# Mutating a nanobody against a Fis family transcriptional regulator

Target, a Fis family transcriptional regulator: MCGVGFAHDAFSTIDTMARTIPFARTAAAARARRNKTLLLPMPRTEADRICLQVHIALDAMRRGTGTASAAQTLCQAMILTGLLAEAGYGEATFEQMRNAEDVISAAFDRGQDSGVWSLDEQGFQQFAVIVSTYDRQLHRAPLAAVADASDRLERFRGGESFEQVARKRA

Starting nanobody, numbered sequentially along the chain: EVQLVESGGGLVQAGESLRLSCAASGSISFSSIMGWYRQPPGKQREGVAAIVGRRTTFYAESVKGRFAISKANAKNTVYLQMNSLRPEDTAVYYCKVDTPAGDYWGQGTQVTVSS

Predicted structure:
């Protein structure tokens, strides 16, 4: 399903994943962890940059010009939205999360079966709810919360040695 | 609070299959990340497969197409179906649950694949 294609890229391209998942590794994130700004949101320019990547991926999927990479970007955003909502930042209902999961899973099935990576209009509308929530979370949630959610996802997605992941404490 | 019990390990020949189970007790949320790690003899522990939500899955490149992670509808048990096993799959396999309250690990189950 969704995770099969996603897992292929996530685990097989650890170096590429590390280079493309920025906010836990950005200079801004590092400074915030050392300063009293851990309770403040990430810098607006960083949130805007991450959100732009997600919106571009969503738009490509809507237009039928999506890729496996675009679908992976959306899947990652969905997971982070759920992790942040569970931590108390932003609102995502169980139904919204379930709908988004079904939408992206179907998109992966189509992409893997046919090579066409797309969302129909209903799927776009349902997933856009999650993207909007994620956008608000990135702009409003404390930097520490976003970094923690990202680190939790990275530990599973990266397939990294336990020693490397275990030594990093948030 | 979360306790994990793995089962299903054992000794098998190359080409055979095994199914690992991990039963979780305690509070597991929809967004919790559950997964399997393994530690080969003399090597560091490495990620094998993970599942979040109902069916969003990740796999290590070395196991793609051979292993499948799944979660029971009850939400408290995760499975790892391991097909076409190879001697290099020999390891202690650990179940992990990642929650906002912390990481929880099982005790591990030995999988040994002989040629």

All structures described here, and all gains and losses in affinity, were computed rather than measured.

## Round 1: F30→Y

F30→Y, in CDR1, increased predicted affinity and was carried forward. The phenylalanine had rested against target F94 and M97. In a shifted pose, tyrosine kept those contacts, reached target R98 and formed a hydrogen bond with target E101. The hydroxyl probably helped by engaging a carboxylate at the edge of the hydrophobic patch.

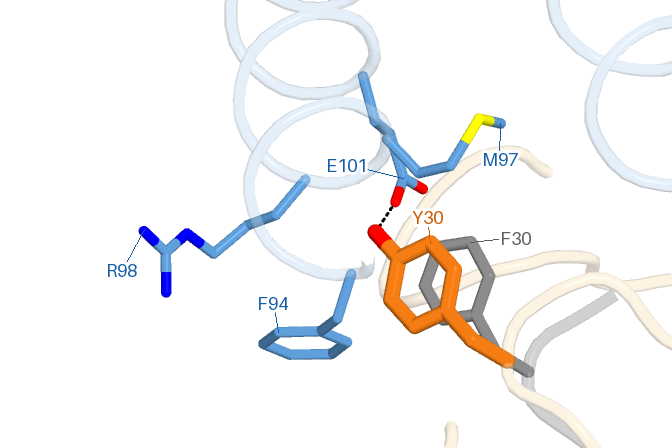
F30→Y beside target F94, M97, R98 and E101, with the old side chain gray, the new one orange and target residues blue. Dashes in these pictures mark polar contacts in a single prediction; the discussion ignores those that don't recur across predictions.

## Round 2: R54→V + R55→T

The predicted effect of R54→V + R55→T in CDR2 was negative. The arginines had formed salt bridges with target D102 and D109, respectively. Valine instead lay against target R98 and threonine hydrogen-bonded to target E101, while the backbone bonds to E101 survived. Losing positive charge over this acidic stretch was a plausible cost, although the pose also moved and binder S29 lost its bond to target E86.

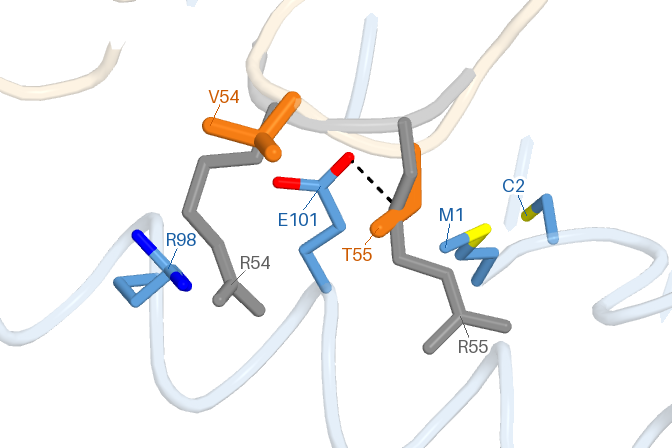
R54→V + R55→T with target M1, C2, R98 and E101, the old binder overlaid on the new pose.

## Round 3: Y30→E

With Y30→E, predicted affinity decreased. Glutamate retained contact with target F94 but gave up M97, R98 and the hydrogen bond to E101. A carboxylate is a poor partner for a hydrophobic surface bordered by another acid, and new salt bridges from binder R54 and R55 apparently did not compensate.

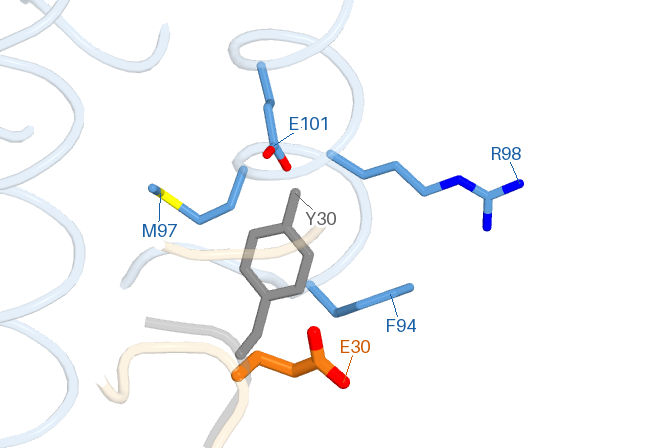
Y30→E with target F94, M97, R98 and E101.

## Round 4: I33→T

I33→T, in CDR1, caused a large decrease in predicted affinity. Isoleucine had touched both L83 and F156 of the target, whereas threonine reached only F156, and the pose shifted. The smaller, more polar side chain probably left this greasy spot underfilled.

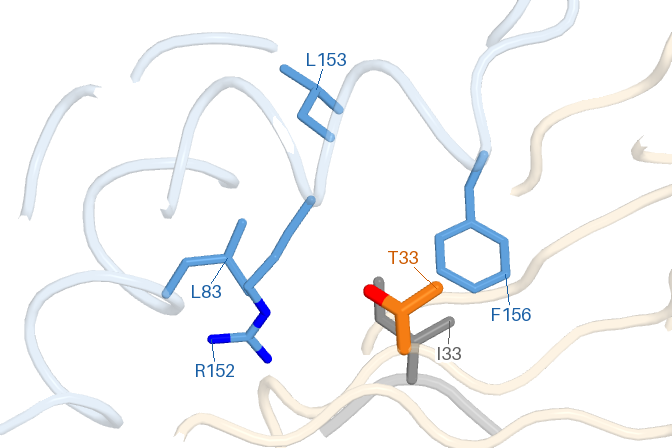
I33→T with target L83, R152, L153 and F156.

## Round 5: S29→T + T99→I

S29→T + T99→I had a positive predicted effect, and both mutations joined the running best. In CDR1, threonine preserved the serine's hydrogen bond to target E86. In CDR3, residue 99 stayed peripheral, brushing target R152 before and both E86 and R152 afterward. The pose moved, but these contacts offered little explanation for the gain, and neither mutation could be credited alone.

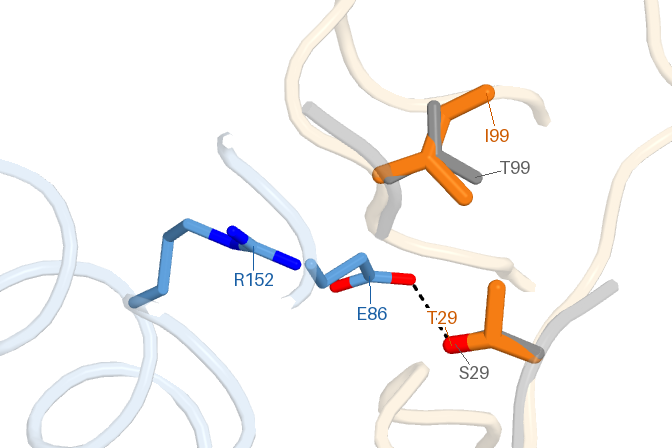
S29→T + T99→I with target E86 and R152, the old binder overlaid on the new pose.

## Round 6: V52→Y

Predicted affinity increased with V52→Y in CDR2, which was retained. Valine had only grazed target E101, but the tyrosine ring extended to target I79 and F156, presumably filling unused hydrophobic space. As the pose adjusted, binder S31 gained a hydrogen bond to the backbone of target G82, while binder Y37 and D98 lost contact with F156.

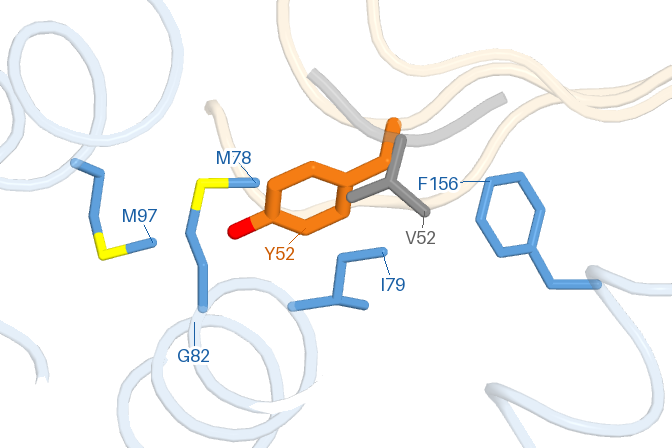
V52→Y with target M78, I79, G82, M97 and F156.

## Round 7: Y30→F

The reversion Y30→F had a strongly negative predicted effect. The ring still sat against target F94 and M97, but the R98 contact and the E101 hydrogen bond disappeared. The pose shifted too, taking binder Y52 and F58 off target F156. Together with round 1, this suggested that the hydroxyl helped position the wider interface.

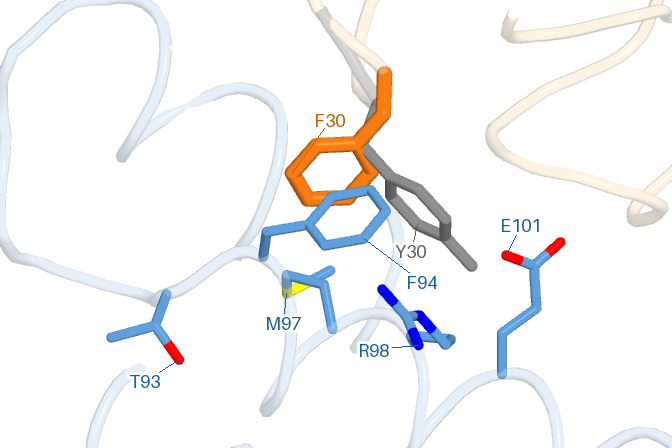
Y30→F with target T93, F94, M97, R98 and E101.

## Round 8: I33→Y + D103→Y

I33→Y + D103→Y decreased predicted affinity. Like threonine before it, Y33 kept target F156 but lost L83. In CDR3, D103 had scarcely reached target R155, and its replacement lay against both R155 and V165. That added surface did not yield a net gain in the shifted pose. A poor fit at 33 was one possibility, but the pairing left the cause open.

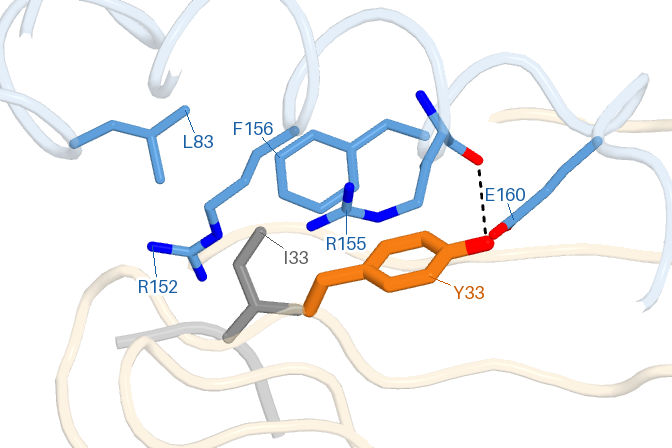
I33→Y with target L83, R152, R155, F156 and E160.

## Round 9: I33→F + R55→Y

For I33→F + R55→Y, the predicted effect was negative. F33 kept target L83 and F156 and added I79 and L153, although binder Y52 lost its contact with F156. Y55 lay along target E101 and S105 but could not reproduce the arginine's salt bridge to D109. That bridge had also vanished in round 2, making it a reasonable suspect, though crowding by the ring at 33 could have contributed.

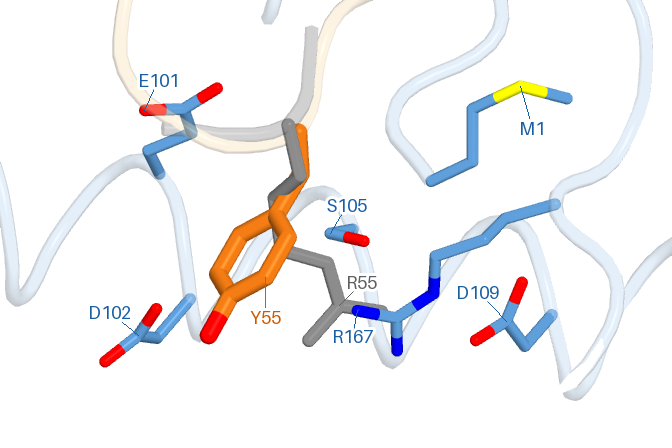
R55→Y with target M1, E101, D102, S105, D109 and R167.

## Round 10: Y30→D

Y30→D lowered predicted affinity. Of the tyrosine's target partners, only F94 remained, just as with glutamate. The pose moved, and neighboring binder residues S31 and S32 lost their hydrogen bonds to target G82 and E86. A short, charged side chain seemed unable either to cover the patch or to support the surrounding CDR1 contacts.

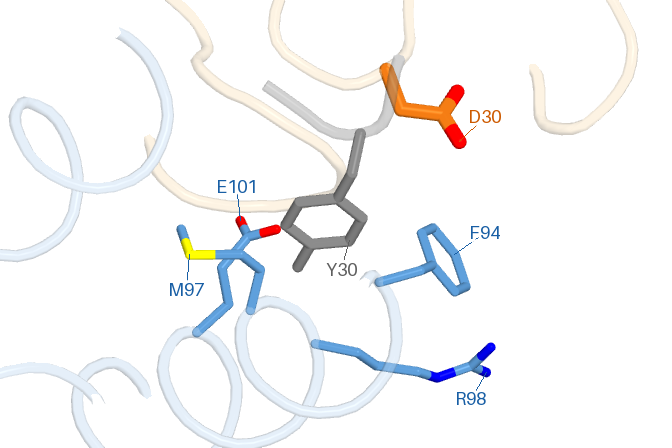
Y30→D with target F94, M97, R98 and E101.

## Round 11: Y30→R + Y52→F

A decrease in predicted affinity followed Y30→R + Y52→F. Despite a charge complementary to target E101, R30 contacted only target F94. F52 kept target I79 and traded F156 for L83 and M97 as the pose shifted. The earlier results at 30 made the loss of that tyrosine the likelier cause, and the value of the hydroxyl at 52 remained unresolved.

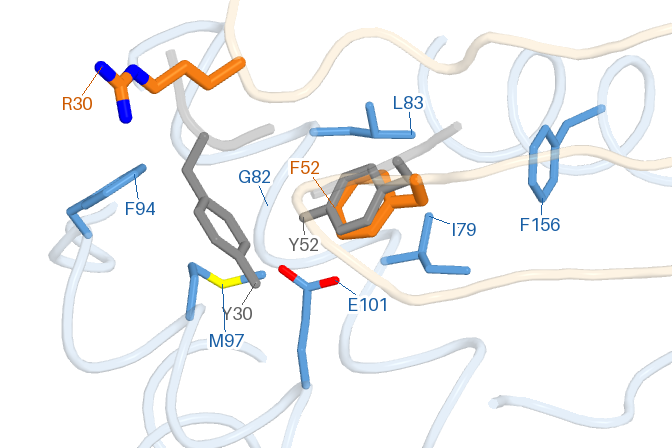
Y30→R + Y52→F with target I79, G82, L83, F94, M97, E101 and F156.

## Round 12: A50→M + P100→A

A50→M + P100→A raised predicted affinity, and the pair was carried forward. Methionine in CDR2 touched target F156, as alanine had, but offered a longer, flexible hydrophobic side chain. A100 in CDR3 kept the proline's contacts with target E86 and A87 while releasing R152. In the adjusted pose, binder Y52 also reached target M97. A snugger fit around F156 or a less constrained CDR3 might have helped, but the effects were not separated.

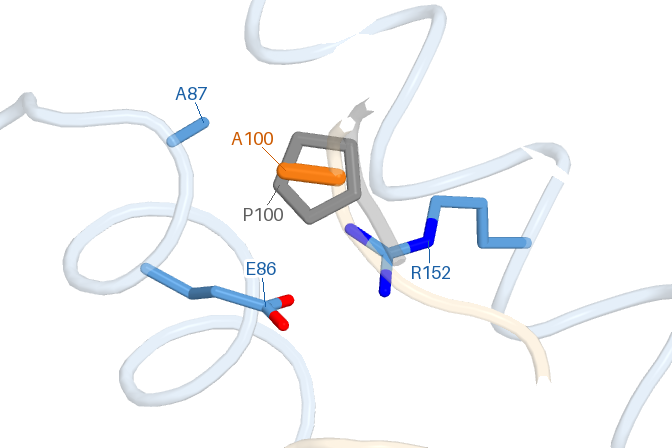
P100→A with target E86, A87 and R152.

## Round 13: G53→N

Predicted affinity decreased sharply with G53→N in CDR2. Glycine had made only glancing contact with target E101, and asparagine formed a hydrogen bond to it. However, the pose shifted: binder Y30 lost its own E101 bond and its contact with target R98, and binder R55 switched from target D109 to D102. The new bond seemed to displace a more valuable arrangement, perhaps one that relied on glycine's small size or backbone freedom.

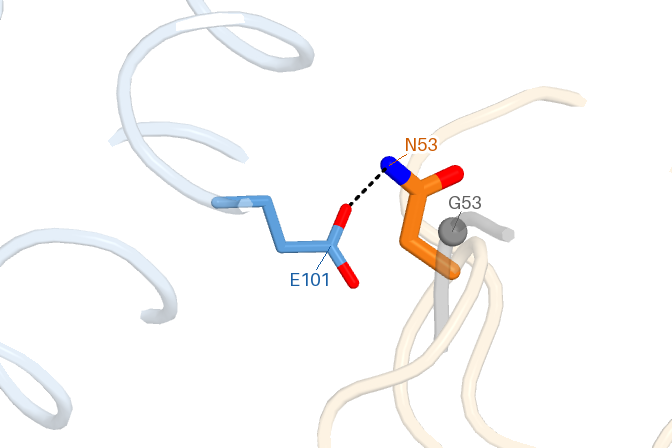
G53→N with target E101.

## Round 14: T29→D

T29→D had a negative predicted effect. Threonine had hydrogen-bonded to target E86, whereas aspartate placed a negative charge beside that carboxylate. Repulsion in place of a hydrogen bond was the natural explanation. The pose also changed, and binder Y52 lost contact with target M97.

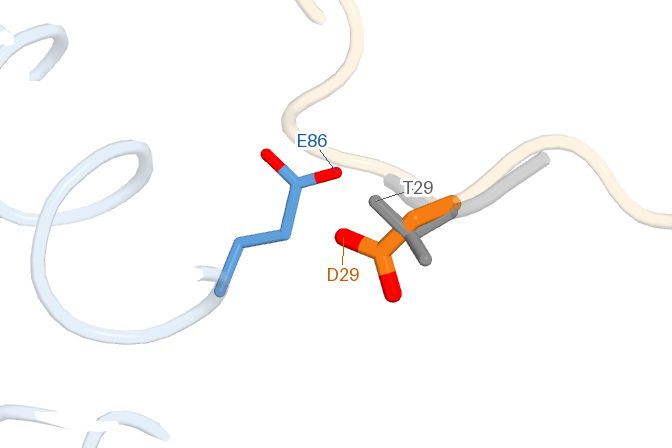
T29→D with target E86, the old binder overlaid on the new pose.

## Round 15: T57→L

With T57→L in CDR2, predicted affinity fell. Leucine settled against target F156, which threonine had only skimmed. In the altered pose, though, binder Y52 came away from target M78, M97 and F156. The added contact probably cost more in established packing than it returned.

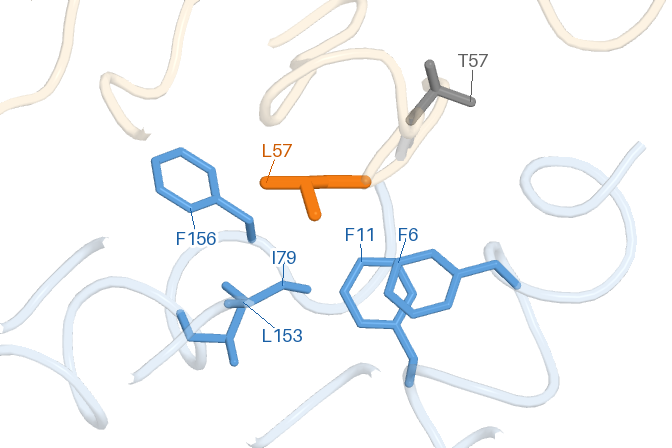
T57→L with target F6, F11, I79, L153 and F156, the old binder overlaid on the new pose.

## What the target wants from a binder

The best design was the one from round 12, carrying S29→T + F30→Y + A50→M + V52→Y + T99→I + P100→A. Its predicted affinity was far higher than that of the starting nanobody, and its interface was modelled with confidence.

Final sequence: EVQLVESGGGLVQAGESLRLSCAASGSITYSSIMGWYRQPPGKQREGVAMIYGRRTTFYAESVKGRFAISKANAKNTVYLQMNSLRPEDTAVYYCKVDIAAGDYWGQGTQVTVSS

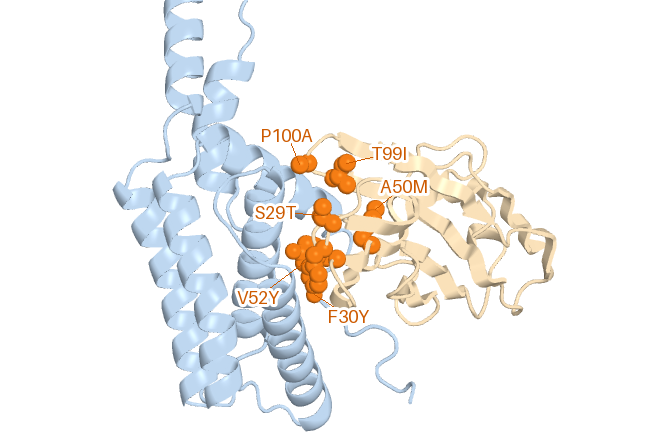
The final complex, with the target pale blue, the binder pale orange and side chains that differ from the start as orange spheres.

The predictions most clearly favored tyrosine at binder position 30, with its ring against target F94 and M97 and a hydrogen bond to E101. They also favored hydrophobic coverage of target M78, I79, L83 and F156, supplied by isoleucine at 33 and a large aromatic side chain at 52. M50 and F58 also met F156, although methionine was accepted only as part of a pair.

Around this core, the favored designs complemented the target's charges. A small hydrogen-bond donor at binder position 29 served target E86. Arginines at 54 and 55 paired with target D102 and D109, though they were never tested singly. Binder D98, never mutated, formed salt bridges with target R152 and R155.

The predictions argued against acids at binder positions 29 and 30, removing the hydroxyl at 30, shrinking I33 to a polar residue, and replacing G53 with asparagine or T57 with leucine. In those last cases a new contact came with a lower predicted affinity, so additions here were best judged by whether they left Y30 and Y52 in place.